Side-chain swaps in a minibinder for D,D-heptose 1,7-bisphosphate phosphatase

The target, D,D-heptose 1,7-bisphosphate phosphatase: MGEMQAVFIDRDGTLGGTGHFIHPRDFTLYPRALEAIALLKGSGLRIFAFTNQHRIARGEAAIEEFEEQFRTYGFDQAYICPHSSEAGCACRKPGIGMLLQAAAEHGLDLARCAVIGDVGDTDMIAAHRAGALKILVRTGWGEGSLTEFKHRWPDIEPDYIAAEIWEAARYLINR

The starting minibinder, 78 residues long: GPERIRRSLDRALREAVPGLADRIDAFIAALEQAPLKAYYRIGEDFYDEVRANAKLTPEQEKKFEMVMRVFFRLVEDQ

A model of the two together, with the target as the first chain:
Amino acid sequence: MGEMQAVFIDRDGTLGGTGHFIHPRDFTLYPRALEAIALLKGSGLRIFAFTNQHRIARGEAAIEEFEEQFRTYGFDQAYICPHSSEAGCACRKPGIGMLLQAAAEHGLDLARCAVIGDVGDTDMIAAHRAGALKILVRTGWGEGSLTEFKHRWPDIEPDYIAAEIWEAARYLINR
Amino acid sequence: GPERIRRSLDRALREAVPGLADRIDAFIAALEQAPLKAYYRIGEDFYDEVRANAKLTPEQEKKFEMVMRVFFRLVEDQ
């Protein structure tokens, strides 16, 4: 019914970096990102990574490097699409395959989950399709999602727009 | 088309990061020699090199990130 079960969090542009691919060895978190994860976990939420990483298919990073990165950050599990955009896979955002997999594995009702991301036409479309709460952060590509790229998701509005991941976490625990 | 993508990109990059003219020249030349399907990969190599080696102001970094995002989306739409 009303209680939030889990939150799905994008990596690039949401937890850190620039919004574009950065190898796990070079990835830098935003200020208070770890504090935000700790806050969400402390409230009883399950915390899942939710990321497209096409460079894995190209041999430029290993999925295990992302998994270890997220484990170190305190995530419960990482859902990572390793495929190129041409693969036609079920998992790549804005598809909801990773969300459906997490729901099956962890017994989640996606209508009682949130997605936090910086990209409207992947993160917010996926959240919308899944019936999850839509939180857009302005970091990474978030400002562009709200401005020059809004036309790529024209009939969808975020449920909340946060300046960055810390504000997003605060919003979620206080709703 | 590819020529319009290259012209638009060239202009936008020079406006955003004027100090990188040699890198921009090399990037555009690489695109000119490549099929459109290779543009995304070539763009990623250029992005990675600039991020690792160029010294940009915060304002330039923001503009550079925006220009490259537009480029990648245009290439994806092809």
């Amino acid at each position: 019914m009303g209680e939030m079960q889990a939150v799905f969090i994008d990596r690039d542009g949401t937890l850190g970096g620039t919004g574009h691919f950065i190898h796990p060895r070079d990835f830098t978190l935003y200020p208070r990102a770890l504090e935000a994860i700790a806050l969400l976990k402390g409230s009883g939420l399950r915390i899942f990574a939710f990321t497209n990483q096409h460079r894995i298919a190209r041999g430029e990073a290993a999925i295990e490097e992302f998994e270890e990165q997220f484990r170190t950050y305190g995530f419960d599990q990482a859902y990572i699409c390793p495929h190129s955009s041409e693969a036609g896979c079920a998992c790549r955002k804005p598809g909801i395959g990773m969300l459906l997999q997490a729901a099956a594995e962890h017994g989640l009702d996606l209508a009682r989950c949130a997605v936090i991301g910086d990209v409207g036409d992947t993160d917010m479309i996926a959240a919308h399709r899944a019936g999850a709460l839509k939180i857009l952060v302005r970091t990474g590509w978030g400002e562009g999602s709200l401005t020059e790229f809004k036309h790529r998701w024209p009939d969808i509005e975020p449920d909340y727009i946060a300046a960055e991941i810390w504000e997003a976490a605060r919003y979620l625990i206080n709703r | 088309g590819p020529e319009r993508i290259r012209r638009s990109l060239d202009r936008a990059l020079r406006e955003a990061v004027p100090g990188l003219a040699d890198r921009i020249d090399a990037f555009i030349a690489a695109l000119e020699q490549a099929p459109l399907k290779a543009y995304y990969r070539i763009g990623e190599d250029f992005y990675d090199e600039v991020r690792a080696n160029a010294k940009l102001t915060p304002e330039q970094e923001k503009k550079f990130e925006m220009v490259m995002r537009v480029f990648f989306r245009l290439v994806e739409d092809q």

The binder meets the target with its third and fourth helices. Helix 3 faces a polar patch made of the target's His54, Arg55, Arg58 and Glu60. Helix 4 lies against the target's aromatic Trp141 and Phe149 and reaches its charged Asp121 and Arg152. Both helices touch a target loop carrying Thr18 and His20.

All structures and outcomes here are computed predictions, judged at the interface, and none is measured. Each trial makes its swaps in the best design so far, called the template.

1. Problem: What happens with alanine in place of Glu44 and lysine in place of Arg73? Glu44 hydrogen-bonds to the target's His54 and forms salt bridges with Arg55 and Arg58. Arg73 pairs with the target's Asp121 and rests against Phe149 and Arg152. Solution: The variant ranks lower, and its placement on the target is uncertain. Removing an acid from between arginines is a plausible cost, though the swaps are not tested separately.

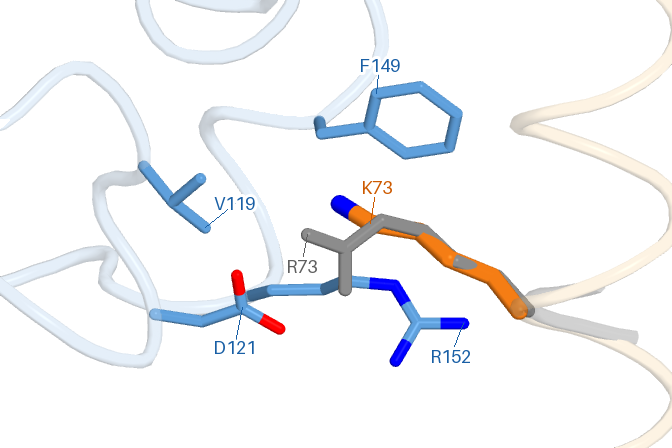
Lysine in place of Arg73, overlaid on the template's pose, with the old side chain gray, the new one orange and the target's Asp121, Phe149 and Arg152 blue. Throughout, dashed lines are the polar contacts of just the one model drawn; the discussion ignores those that don't recur across predictions.

2. Problem: What does histidine in place of Phe72 do? The phenylalanine leans on the target's His20. Solution: The ranking is about the same, and the template stays. Histidine only grazes His20, which suggests that the original ring contact adds little.

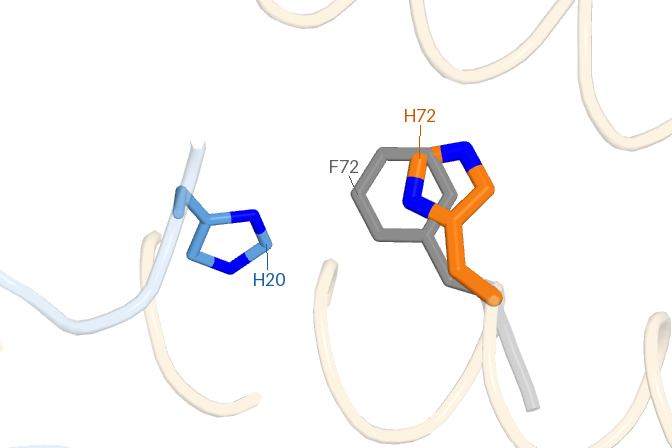
Histidine in place of Phe72, beside the target's His20.

3. Problem: How do lysine in place of Arg51 and histidine in place of Glu65 fare? Arg51 brushes the target's Thr18 and Ile22, while Glu65 sits against Thr18. Solution: The pair is inferior by the score. No reliable bound arrangement emerges, so contacts cannot explain the drop.

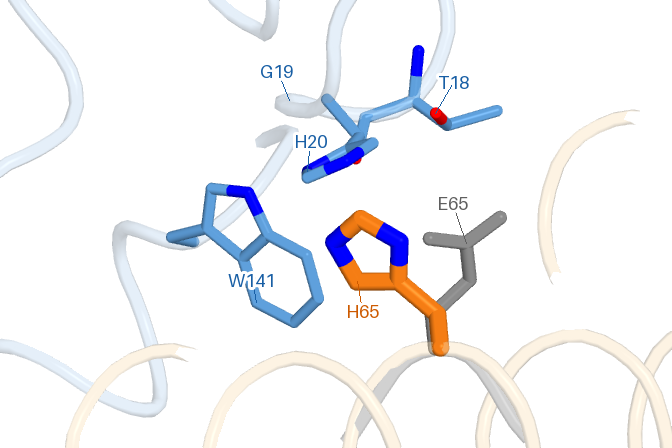
Histidine in place of Glu65, overlaid on the template's pose near the target's Thr18, His20 and Trp141.

4. Problem: What comes of histidine in place of Met66 and tryptophan in place of Arg69? Met66 scarcely reaches the target's Glu148, and Arg69 lies against its Trp141. Solution: This design ranks far higher and becomes the template. His66 hydrogen-bonds to Glu148, while Trp69 settles against the target's Trp141, Gly144 and Phe149. A broad ring probably suits this aromatic surface, and a hydrogen-bond donor suits the acid, but the credit belongs to the pair.

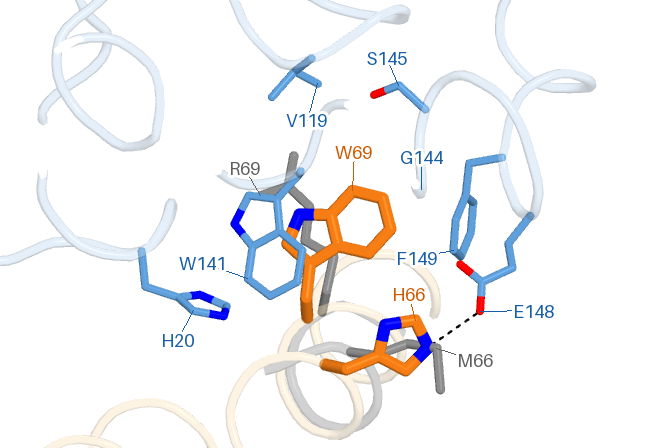
Tryptophan in place of Arg69 and histidine in place of Met66, with the target's Trp141, Gly144, Glu148 and Phe149.

5. Problem: What about lysine in place of Tyr40 with histidine in place of Phe72? Tyr40 skims the target's His54, and Phe72 rests on its His20. Solution: The variant is superior by the score, and both swaps carry forward. Lys40 lies against His54, though near the target's similarly charged Arg92. His72 hardly meets His20, but the binder's Glu65 now touches that residue and makes a backbone hydrogen bond to it. Closer contact with this loop may help, although neither swap is isolated on this template.

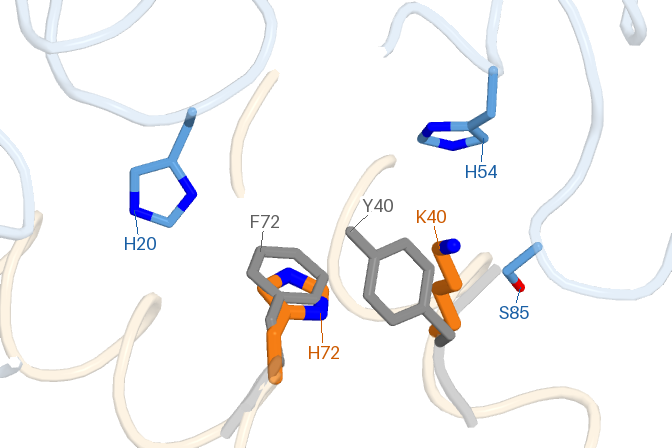
Lysine in place of Tyr40 and histidine in place of Phe72, with the target's His20, His54 and Ser85.

6. Problem: Where do isoleucine in place of Arg51 and tyrosine in place of Trp69 leave the design? In this template, Arg51 contacts the target's Ile22, and Trp69 its Trp141 and Phe149. Solution: It ranks about level, so neither swap is kept. Ile51 has no consistent partner. Tyr69 covers the same aromatic surface and hydrogen-bonds to the backbone of the target's Ser145, which may make up for its smaller ring in this setting.

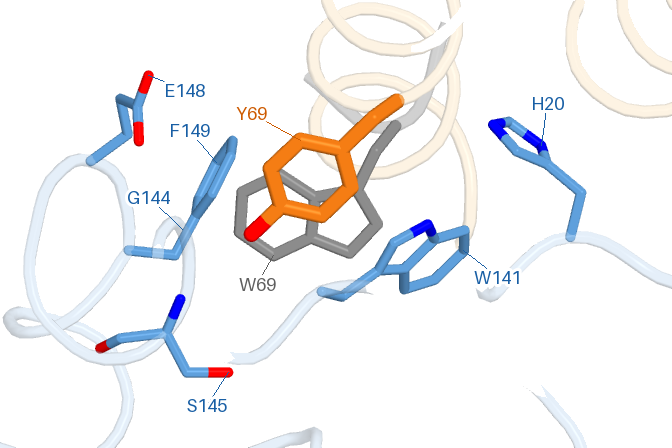
Tyrosine in place of Trp69, with the target's Trp141, Ser145 and Phe149.

7. Problem: What follows from glutamate in place of Arg41 and serine in place of Asp77? Arg41 pairs with the target's Glu60 while lying against its positive Arg58. Asp77 pairs with the target's Arg152. Solution: The design ranks lower. Glu41 trades Glu60 for a salt bridge with Arg58. Ser77 scarcely reaches Arg152, and the binder's Arg73 and Glu76 lose their packing and salt bridge there. The looser hold on Arg152 may outweigh the new pairing.

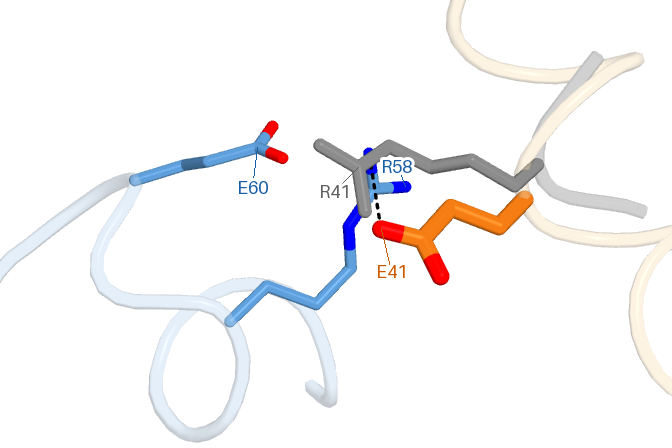
Glutamate in place of Arg41, with the target's Arg58 and Glu60.

8. Problem: How does asparagine in place of Glu65 compare? The glutamate touches the target's Thr18 and His20, with a hydrogen bond to the first and a backbone hydrogen bond to the second. Solution: Asparagine ranks higher and joins the template. It keeps these contacts except the hydrogen bond to Thr18. A shorter, neutral side chain may sit more comfortably against the loop, but the contacts alone do not explain the gain.

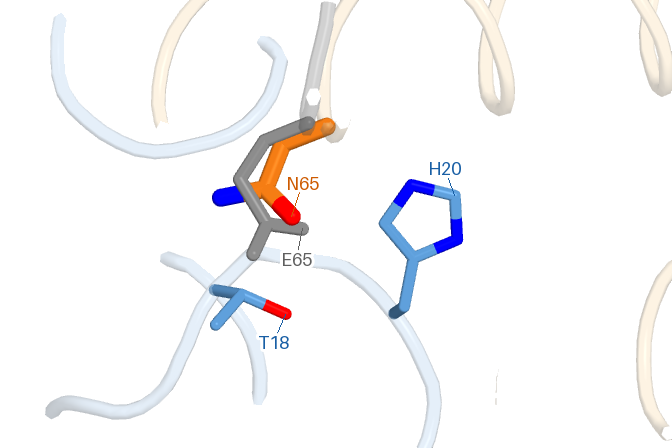
Asparagine in place of Glu65, with the target's Thr18 and His20.

9. Problem: What is the effect of leucine in place of Tyr47 and threonine in place of Met68? Tyr47 hydrogen-bonds to the target's Thr18 and leans on its His20, which Met68 only brushes. Solution: The result is far inferior by the score. Leu47 makes no lasting contact, and although Thr68 reaches His20, the binder's Asn65 loses its hold there. Leucine has neither a ring nor a hydroxyl, so the loop probably loses an anchor.

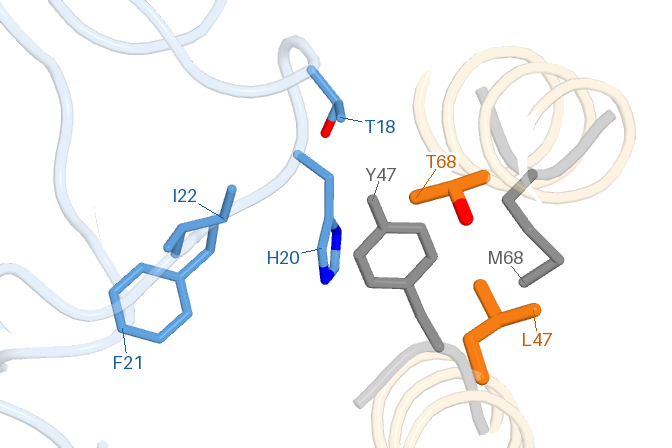
Leucine in place of Tyr47 and threonine in place of Met68, with the target's Thr18 and His20.

10. Problem: How do tyrosine in place of Trp69 and phenylalanine in place of His72 combine? Trp69 now rests against the target's His20 and Trp141, while His72 grazes His20. Solution: Together they rank lower. Tyr69 keeps the same partners and Phe72 makes fuller contact with His20, so the contacts offer no clear cause.

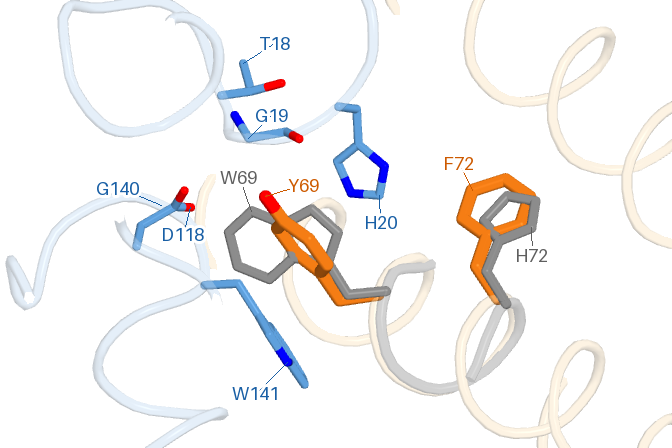
Tyrosine in place of Trp69 and phenylalanine in place of His72, with the target's His20 and Trp141.

11. Problem: What happens with isoleucine in place of Tyr47 and glutamate in place of Arg51? Tyr47 holds the target's Thr18 and His20, and Arg51 skims its Thr18 and Ile22. Solution: This variant is inferior by the score. Ile47 still meets His20, Glu51 stays at the fringe, and the binder's Lys40 slips off the target's His54. The missing hydrogen bond to Thr18 is a likely contributor.

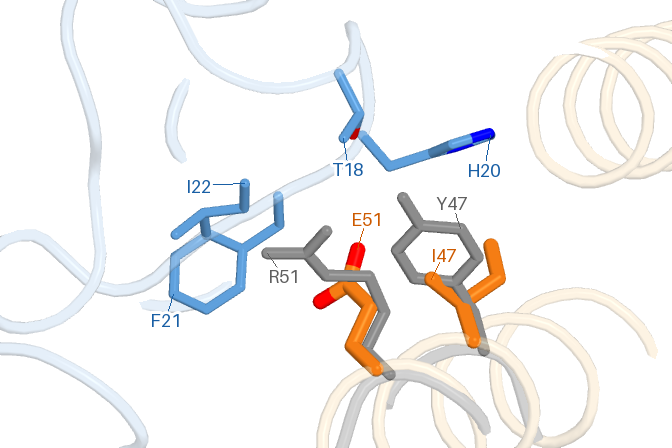
Isoleucine in place of Tyr47 and glutamate in place of Arg51, with the target's Thr18, His20, Phe21 and Ile22.

12. Problem: What about histidine in place of Tyr47 and glutamine in place of Asp77? The tyrosine engages the target's Thr18 and His20, and the aspartate its Arg152. Solution: The pair ranks lower. His47 touches His20 without bonding to Thr18. Gln77 hydrogen-bonds to Arg152, but the salt bridges from binder positions 76 and 77 are gone. Losses at either site could be responsible.

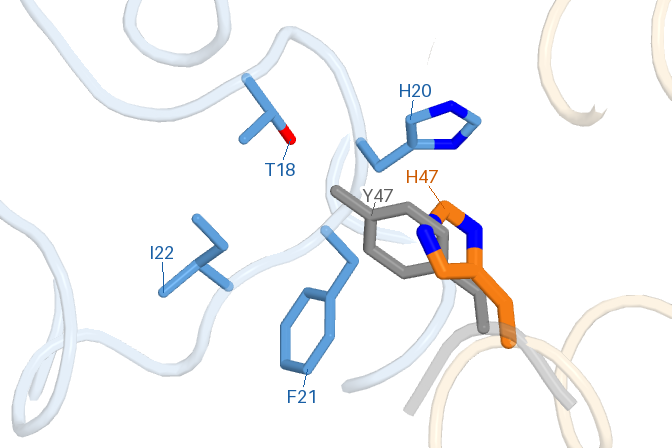
Histidine in place of Tyr47, with the target's Thr18 and His20.

13. Problem: What does tryptophan in place of Glu76 do? The glutamate forms a salt bridge with the target's Arg152. Solution: The ranking hardly moves, and Glu76 stays. Trp76 lies against the target's His54 and Ser85, while the binder's Lys40 leaves His54 to pair with the target's Glu86. Gains and losses seem to cancel.

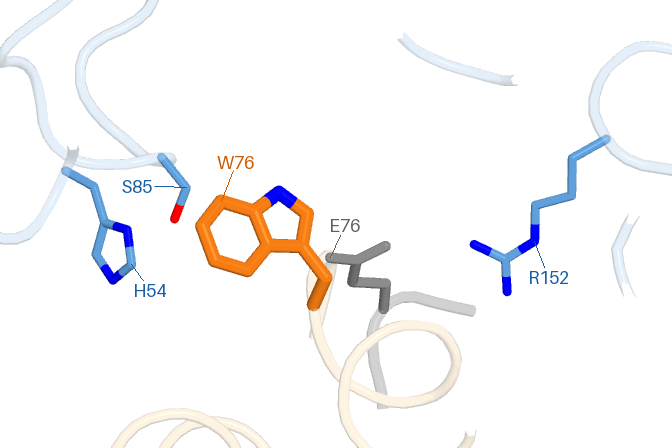
Tryptophan in place of Glu76, with the target's His54, Ser85 and Arg152.

14. Problem: How do phenylalanine in place of Tyr47 and arginine in place of Glu76 fare? Tyr47 contacts the target's Thr18 and His20, and Glu76 pairs with its Arg152. Solution: They rank far lower. Phe47 stays against His20 but lacks the hydroxyl for Thr18. Arg76 only brushes the target's Asp121, and the binder's Arg73 comes away from Arg152. Both the lost hydrogen bond and the reversed charge may contribute.

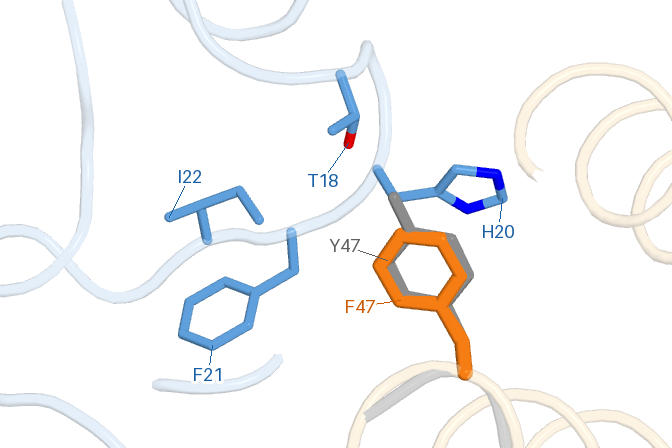
Phenylalanine in place of Tyr47, with the target's Thr18 and His20.

15. Problem: What comes of leucine in place of both Lys40 and Arg73? Lys40 touches the target's His54 and hydrogen-bonds to Ser85, near Arg92. Arg73 pairs with the target's Asp121 and lies along Phe149 and Arg152. Solution: The design roughly ties with the template, which is retained. Leu40 has no steady partner, while Leu73 still rests on Phe149 and Arg152. Packing may matter more than charge pairing at position 73.

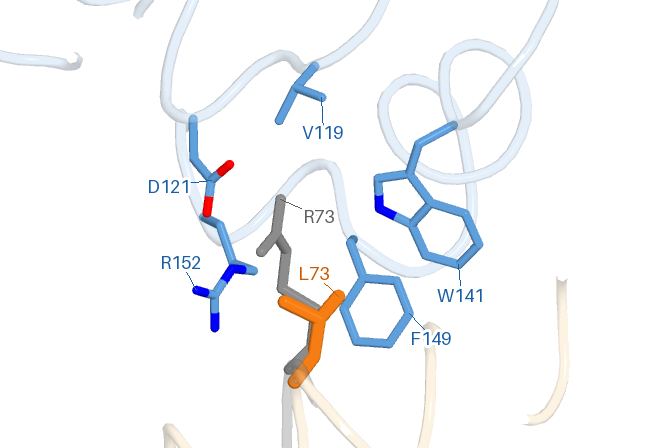
Leucine in place of Arg73, with the target's Asp121, Phe149 and Arg152.

16. Problem: What follows from glutamine in place of Asp45 and tyrosine in place of Met68? The old residues just graze the target's Arg58 and His20, respectively. Solution: By the score, the variant is far inferior. Gln45 makes no regular contact, Tyr68 leans on His20, and the binder's Arg51 meets the target's Ile22. These modest shifts do not account for so large a fall.

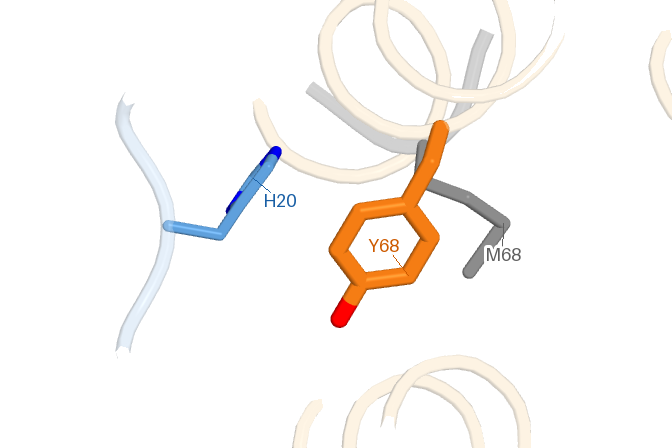
Tyrosine in place of Met68, beside the target's His20.

17. Problem: Where do serine in place of Trp69 and glutamate in place of Arg73 leave the design? Trp69 contacts the target's His20 and Trp141, and Arg73 its Asp121, Phe149 and Arg152. Solution: It ranks far lower and cannot be placed reliably on the target. Serine probably leaves the aromatic surface uncovered, and glutamate may be repelled by Asp121.

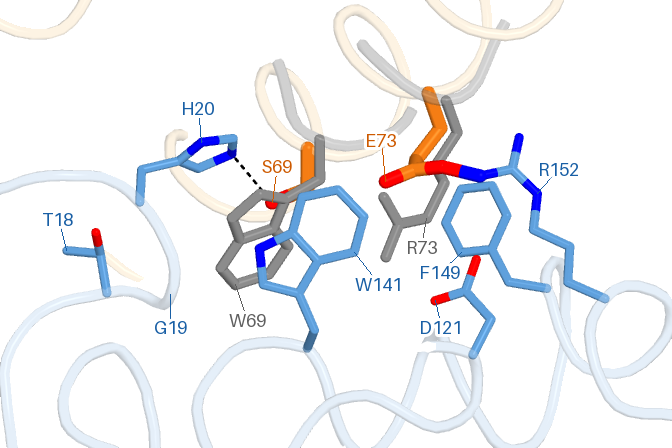
Glutamate in place of Arg73 and serine in place of Trp69, with the target's His20, Asp121, Trp141 and Phe149.

18. Problem: How does glutamate in place of Lys40 compare? The lysine meets the target's His54 and Ser85, close to its positive Arg92. Solution: The two rank about equally, and lysine stays. Glu40 only skims the target's His54 and Arg58, suggesting that the lysine's contacts bring little net benefit.

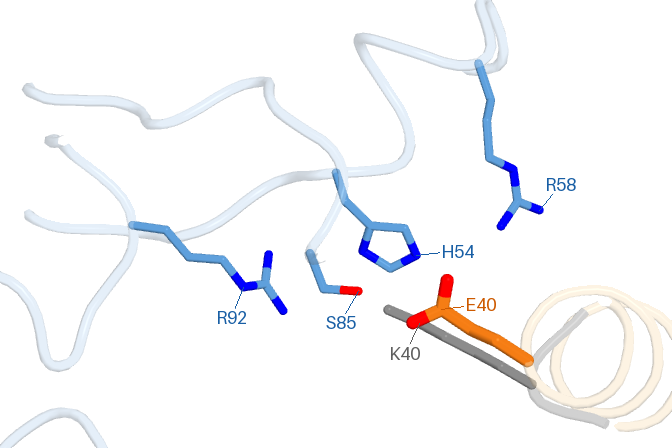
Glutamate in place of Lys40, with the target's His54, Arg58, Ser85 and Arg92.

The best design overall comes from trial 8 and ranks far higher than the start. It carries lysine in place of Tyr40, asparagine in place of Glu65, histidine in place of Met66, tryptophan in place of Arg69 and histidine in place of Phe72.

Its sequence: GPERIRRSLDRALREAVPGLADRIDAFIAALEQAPLKAYKRIGEDFYDEVRANAKLTPEQEKKFNHVMWVFHRLVEDQ

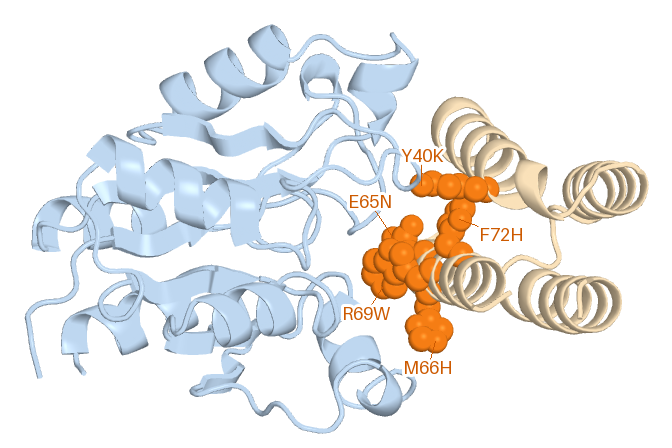
The final complex, with the target pale blue, the binder pale orange and the side chains that differ from the start as orange spheres.

At the target's Thr18 and His20, the predictions favor a binder with tyrosine at position 47, offering both ring and hydroxyl, and a compact, neutral asparagine at 65. Every variant lacking Tyr47 ranks lower, although each carries a second swap. Around the target's Trp141 and Glu148, they favor a large aromatic at 69 together with a hydrogen-bond donor at 66, here tryptophan and histidine.

The predictions also favor acids facing the target's arginines: the binder's Glu44 at Arg55 and Arg58, and its Asp77 at Arg152, though that evidence comes from paired swaps too. Binder position 73 appears to need a side chain that lies along the target's Phe149, such as arginine or leucine. Position 40 accepts either charge, and histidine is a reasonable choice at 72.

The changes to avoid, by these predictions, are replacing Tyr47, stripping the acid from 44 or 77, shrinking 69 while making 73 acidic, and combining glutamine at 45 with tyrosine at 68. A positive charge at 76 is also suspect.